User: How can an antibody grip a helical surface where small nonpolar side chains lie among charged and polar ones?

Advisor: It has to cover the nonpolar patches while giving nearby polar groups suitable partners. Here that surface belongs to a Pseudomonas HTH lysR-type domain-containing protein. All structures and outcomes are computed, not measured.

User: The target sequence is: MKTESIKAVSEEEIRLDTNIFSEIDLNLMVTFLVIYEELNVSRTADKLGVTQPAVSNALVRLRAHFNDVLFERTRGGVKPTPRAEVLCNELKPAMNSIQLVLNRDRFIAHQRSEEAT

The starting antibody Fv is: VH: DVQLQESGPSLVKPSQTLSLTCSVTGDSIRFGLWSWIRKFPGNRLEYMGYVITDEEIGYNPSLKSRISITRDTSKNQYYLDLNSVTTEDTATYYCANLLRGYWGQGTLVTVSA VL: DIVLTQSPATLSVTPGNSVSLSCRASQSVSNQLHWYQQKSHESPRLLIKAAFFRMSGIPSRFSGSGSGTDFTLSINSVETEDFGMYFCQQDLEFPYTFGGGTKLEIK

A model of the two together, with the target as the first chain:
Amino acid sequence: MKTESIKAVSEEEIRLDTNIFSEIDLNLMVTFLVIYEELNVSRTADKLGVTQPAVSNALVRLRAHFNDVLFERTRGGVKPTPRAEVLCNELKPAMNSIQLVLNRDRFIAHQRSEEAT
Amino acid sequence: DVQLQESGPSLVKPSQTLSLTCSVTGDSIRFGLWSWIRKFPGNRLEYMGYVITDEEIGYNPSLKSRISITRDTSKNQYYLDLNSVTTEDTATYYCANLLRGYWGQGTLVTVSA
Amino acid sequence: DIVLTQSPATLSVTPGNSVSLSCRASQSVSNQLHWYQQKSHESPRLLIKAAFFRMSGIPSRFSGSGSGTDFTLSINSVETEDFGMYFCQQDLEFPYTFGGGTKLEIK
């Protein structure tokens, strides 16, 4: 790998395309991951503190955005499509990184308080 | 630029089927949530239904089995059929993608004997 | 169905004054409440998405607030181009619903 290529990448700041983020509520990514974990609309609603119709509609919006059914009905709940499995693998690390950033500030503040004592 | 354009008859007789076409340019209807909405005299808006894919279509229960929404991705068009119309179906009909904020210009359909 | 009640039905204002338009939901819609403007002979235009987020190209005199069941659209220093109908809309639960509208008119 050329040193010049590495320098060019590190000198170019990452720029967000705000149009992409304005088109979808990022909290839908949380809802997607909870549906994937629970494989059940009712348990997802309970965990998120919302109604089952709201979870069903969130899934409609996810389907519209990703152009896939994402979760197919089963006797006891839902099962992911191959596309949903890929999405989960891609989204989980990204959402975990966001969660770590949010918790890092809280952890740092807590650490300073303990050290002062 | 994305544009949505409604087309179809402006006058329909009671008991007939109201059929409208939404032509979309500047974006593909393969992706997104594509809707029909109507505005009655007196400014009341009603969300009629949507199509996402051939397998994901939703209808307002208030319209029961009278409504059908379909699409033709090769023409980049989607359609509304509303059966057994009455004078209470007189309204301005819009095609729209609410998630993206796109609306057609609307077409007034009058149901009259 | 979630009912959205807008008040007042009509609001007469002199240009330059500020106004607030109310939308109340029959049950919580979280922040999934959107504001539209519709002028005579035009299609609705999305102003505010998700209670707060002003769409690109919308003047900064428009702002949204609220969550749950009570929402407000504020217009600071109304201009003559702002007169028309304003609708709130929820998309938390299907079927999606609209408020009855507020007509903003010149004094």

Numbering is sequential along each chain. Binder residues carry VH or VL, and the rest are the target's. What affinity change is expected for VH R100→K?

Advisor: A predicted increase. In CDR-H3, arginine lies against E23 and forms a salt bridge with it. Lysine keeps the packing but loses the bridge, so the contacts don't explain the gain. This becomes the working design.

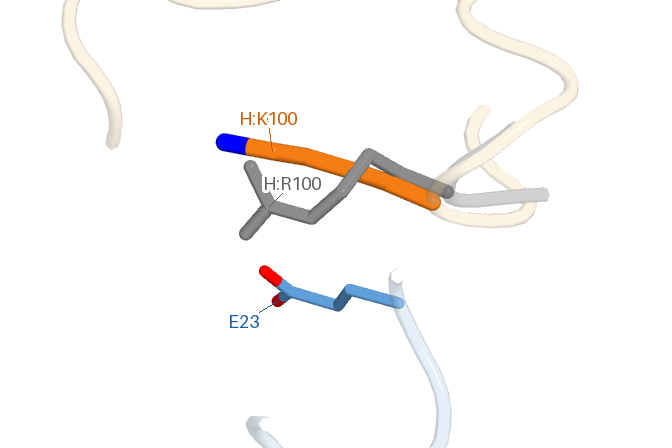
VH R100→K beside E23, with the old side chain gray, the new one orange and target residues blue. In every panel, a dashed line is a polar contact in that particular model; the discussion ignores those that don't recur across predictions.

User: Is VL L92→N a better, worse or equivalent binder?

Advisor: Equivalent, as modelled. This CDR-L3 position loses its packing against A54 but keeps its backbone hydrogen bond to N57, suggesting that the backbone matters more than the side chain. Leucine stays.

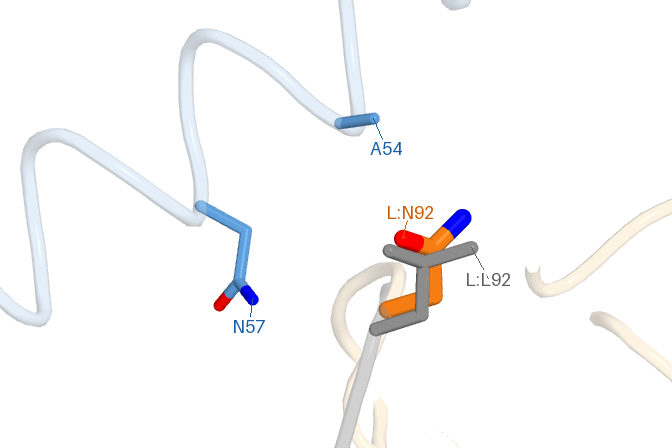
VL L92→N with A54 and N57.

User: Is binding preserved, improved or reduced by VH R30→S?

Advisor: Preserved, in the prediction. Both residues only graze N67 from CDR-H1, so the long, charged side chain apparently adds little. The working design keeps arginine.

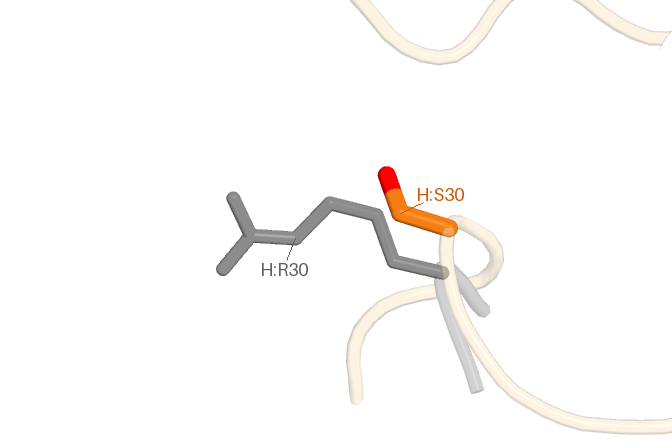
VH R30→S, with no target residue near enough to draw.

User: Does VL E93→R sacrifice binding strength?

Advisor: Yes, a great deal of predicted strength. The CDR-L3 glutamate hydrogen-bonds to T51 and rests against P53 and A54, while the arginine design has no reliable pose. An acid probably suits this spot near the start of a helix, where backbone amides favor negative charge. Glutamate stays.

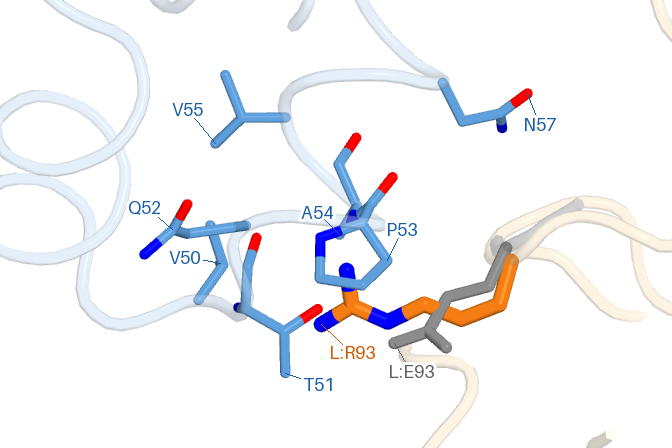
VL E93→R laid onto the earlier design's pose, near T51, P53 and A54.

User: Where does VL D91→F land relative to the working design?

Advisor: Far below it in predicted binding. Aspartate forms a salt bridge with R61 and a backbone hydrogen bond to N57. Phenylalanine yields no trustworthy pose, plausibly because R61 loses its charged partner. The replacement is dropped.

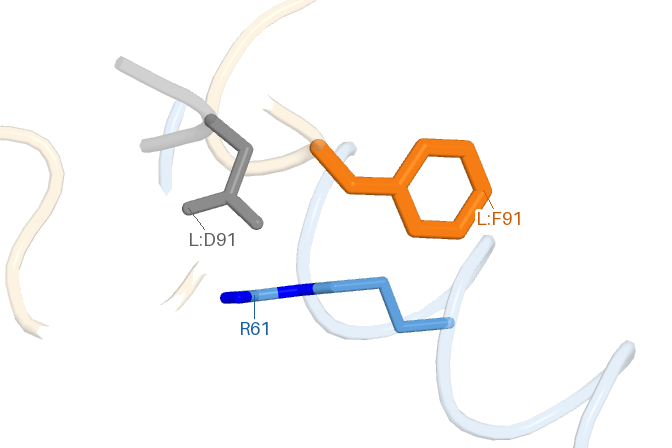
VL D91→F beside R61.

User: Do VH R30→H, G32→F and E56→V together strengthen the hold?

Advisor: No, predicted binding weakens. Histidine packs and hydrogen-bonds with N67, and phenylalanine reaches E23 while keeping glycine's backbone hydrogen bond to A64. Valine trades a salt bridge with R63 for packing, and VH K100 gains a bridge to E23. The added contacts bring no net benefit, and no single replacement can be blamed. None is kept.

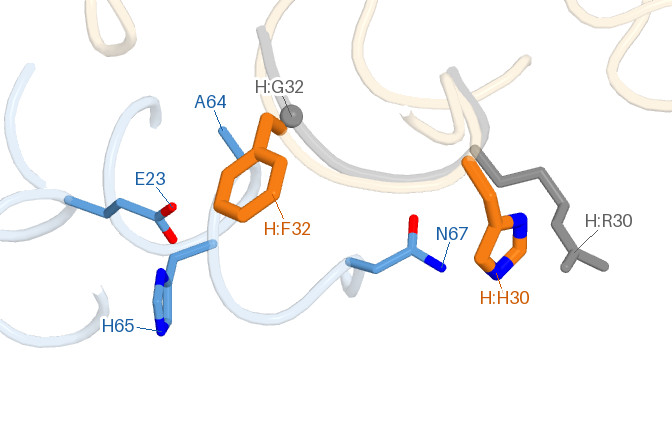
VH G32→F and R30→H with E23, A64, H65 and N67.

User: What affinity change is expected for VH L99→M?

Advisor: A computed increase. Leucine in CDR-H3 only brushes E23 and R61, whereas methionine packs against R61. Its flexible, unbranched chain probably fits better along the arginine's hydrocarbon stem. It joins the working design.

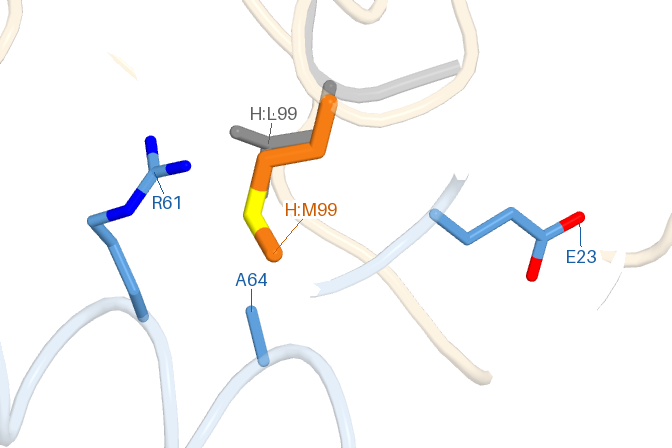
VH L99→M with E23, R61 and A64.

User: Do VH F31→I, VH D54→N and VL F94→Q make a better, worse or equivalent binder?

Advisor: A better one, by prediction. Isoleucine leans on N67 as phenylalanine did, VH position 54 has no lasting target contact either way, and VL position 94 still only skims N57. The contacts don't account for the gain, and no replacement can be credited alone. All three are carried forward.

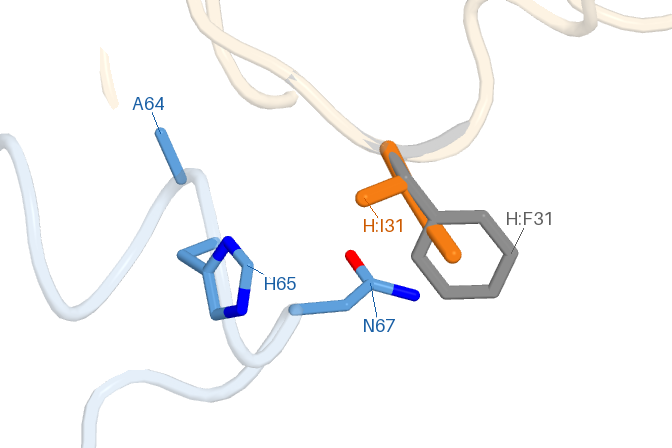
VH F31→I with A64, H65 and N67.

User: Is binding preserved, improved or reduced by VH I52→F?

Advisor: Greatly reduced, as modelled. Isoleucine in CDR-H2 covers V60, R63 and A64. Phenylalanine keeps R63 and A64 and reaches N67, but leaves V60, which VH L33 now touches. The ring probably fits this patch less well than a compact, branched chain. Isoleucine stays.

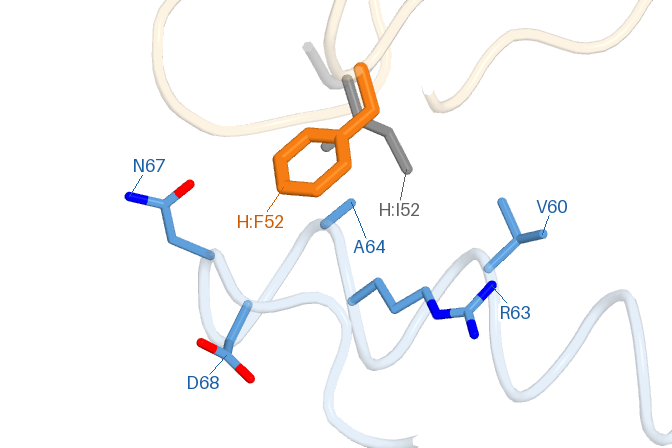
VH I52→F with V60, R63, A64 and N67.

User: Do VH Y50→V, VL L92→F and VL E93→Y sacrifice strength?

Advisor: Yes, the predicted loss is large, and no dependable pose emerges. The design shrinks the side chain covering V60, puts a ring beside A54 and removes the acid bonded to T51. Any of these could contribute, and all are discarded.

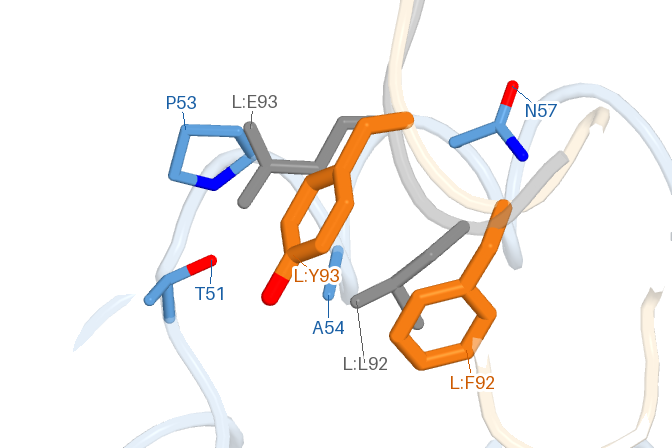
VL E93→Y and L92→F with T51, P53, A54 and N57.

User: Where does a design with VH G32→R, L33→Q and Y50→K land?

Advisor: Far below the working design in computed binding, with its placement uncertain. The original residues bond to A64's backbone, pack against A64 and cover V60, respectively. Polar and positive groups probably suit this nonpolar patch between R61 and R63 poorly, though their effects can't be separated. None is adopted.

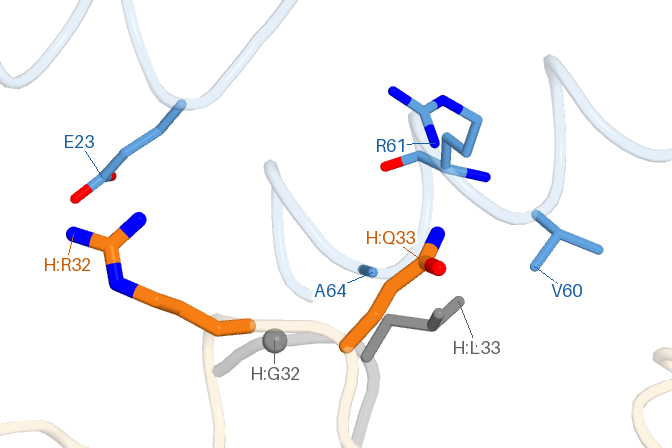
VH L33→Q and G32→R laid onto the earlier design's pose, with E23, V60, R61 and A64.

User: Do VH G32→N, VL D91→A and VL L92→D strengthen the hold?

Advisor: No, predicted binding is much weaker, and the pose is unresolved. Alanine cannot pair with R61, aspartate replaces the leucine against A54, and asparagine adds a side chain where the backbone meets A64. Losing the acid at VL position 91 is a plausible cause, but it isn't isolated here. The working design stands.

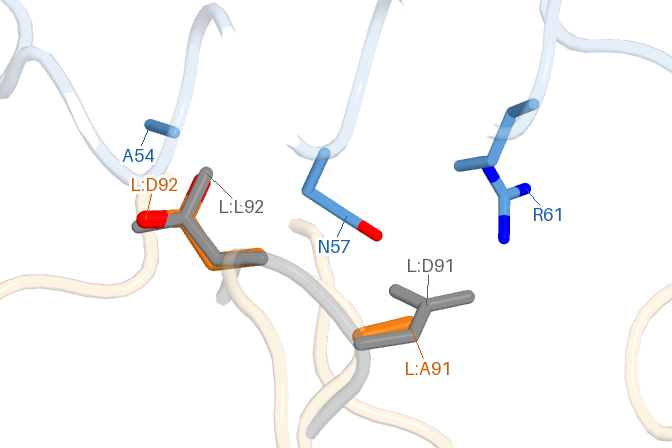
VL L92→D and D91→A laid onto the earlier design's pose, with A54, N57 and R61.

User: What affinity change is expected for VL L92→N in the current working design?

Advisor: None to speak of is predicted. Again the A54 packing goes and the backbone bond to N57 survives, so the tolerance persists in this background. Leucine is retained.

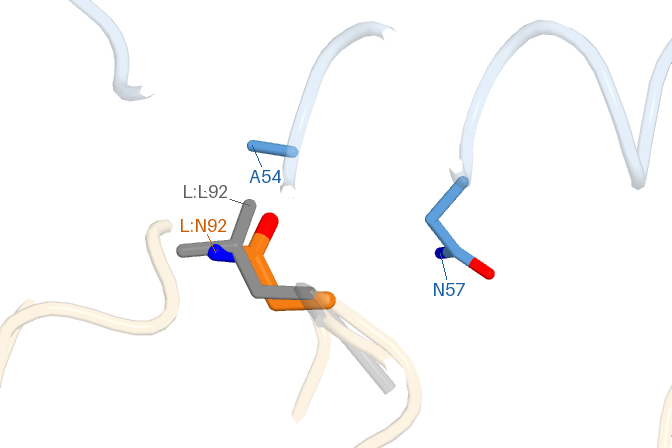
VL L92→N beside A54 and N57.

User: Is VH L33→A better, worse or equivalent?

Advisor: A worse binder, as computed. Leucine in CDR-H1 sits against A64, which alanine hardly reaches. VL Q94 gains a hydrogen bond to N57, but that apparently doesn't offset the lost nonpolar cover. Leucine stays.

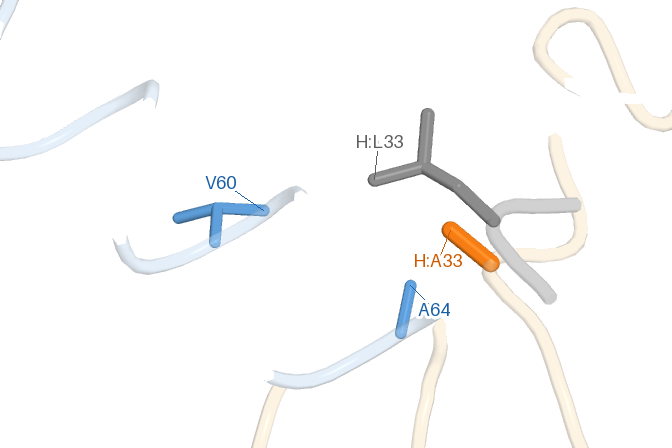
VH L33→A with V60 and A64.

User: Is binding preserved, improved or reduced by VH R30→S at this point?

Advisor: Predicted binding is preserved. Both side chains remain at the fringe of N67, consistent with a peripheral position. The working design is unchanged.

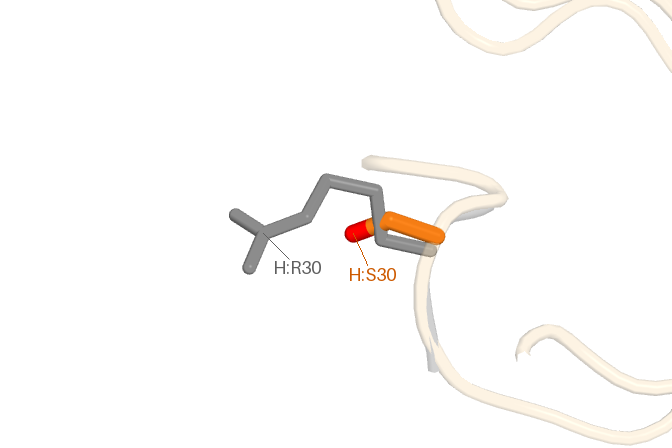
VH R30→S, with no target residue close enough to show.

User: Do VH G32→T, VH I52→V and VL Y96→T sacrifice strength?

Advisor: Yes, heavily in the prediction, and no credible pose remains. The design adds a branched side chain near A64, shortens the cover over V60, R63 and A64, and removes the tyrosine that packs and hydrogen-bonds with N57. The cost can't be apportioned, and all three are set aside.

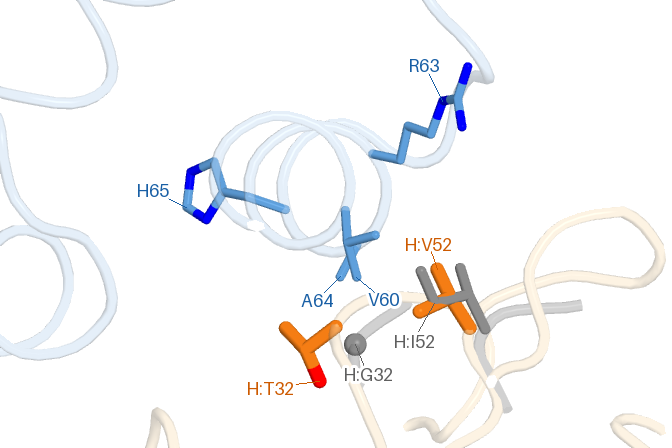
VH I52→V and G32→T laid onto the earlier design's pose, with V60, R63, A64 and H65.

User: Where does VH E56→L land?

Advisor: On par with the working design in predicted binding. This CDR-H2 position exchanges its salt bridge with R63 for packing against R63 and V69, which may compensate. Glutamate is kept.

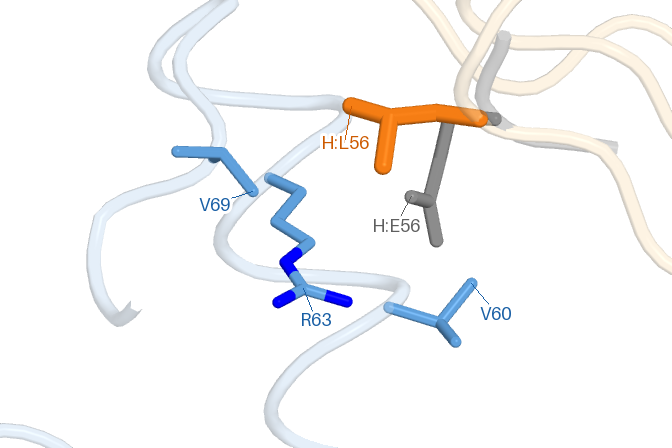
VH E56→L with V60, R63 and V69.

User: Does VH G32→R alone strengthen the hold?

Advisor: No, predicted binding falls sharply, with no convincing pose. Glycine's small size and flexibility may suit the close backbone approach to A64. Phenylalanine kept that hydrogen bond, so bulk alone isn't the explanation, but every design replacing this glycine fares worse. It stays.

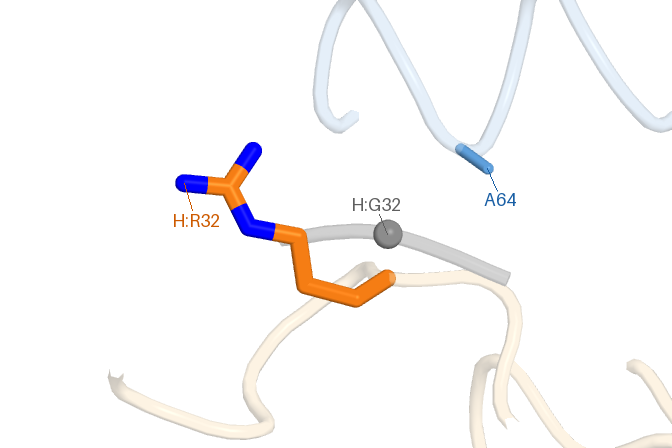
VH G32→R beside A64.

User: Which design is best overall?

Advisor: The one carrying VH F31→I, D54→N, L99→M and R100→K, plus VL F94→Q. Its predicted binding is far better than the starting design's, though confidence in the modelled interface is moderate.

Its sequence is: VH: DVQLQESGPSLVKPSQTLSLTCSVTGDSIRIGLWSWIRKFPGNRLEYMGYVITNEEIGYNPSLKSRISITRDTSKNQYYLDLNSVTTEDTATYYCANLMKGYWGQGTLVTVSA VL: DIVLTQSPATLSVTPGNSVSLSCRASQSVSNQLHWYQQKSHESPRLLIKAAFFRMSGIPSRFSGSGSGTDFTLSINSVETEDFGMYFCQQDLEQPYTFGGGTKLEIK

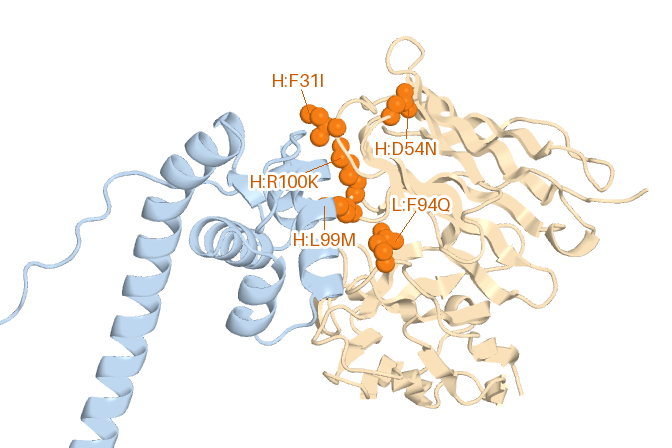
The final complex, with the target pale blue, the binder pale orange and side chains that differ from the start as orange spheres.

User: What does this target want from a binder?

Advisor: The predictions favor acids at VL D91, facing R61, and VL E93, facing T51. Around V60 and A64, they favor glycine at VH G32 and aliphatic cover from VH L33 and I52. They also favor flexible VH M99 against R61 and VH K100 beside E23. VH Y50 on V60 and VL Y96 on N57 look worth keeping, although neither is replaced alone, and the bond from VL K49 to S22's backbone is untested.

There is room to vary: serine is tolerated at VH position 30, leucine at VH position 56 and asparagine at VL position 92. The predictions argue against removing either VL acid, replacing VH G32, shrinking VH L33 or putting a ring in place of VH I52.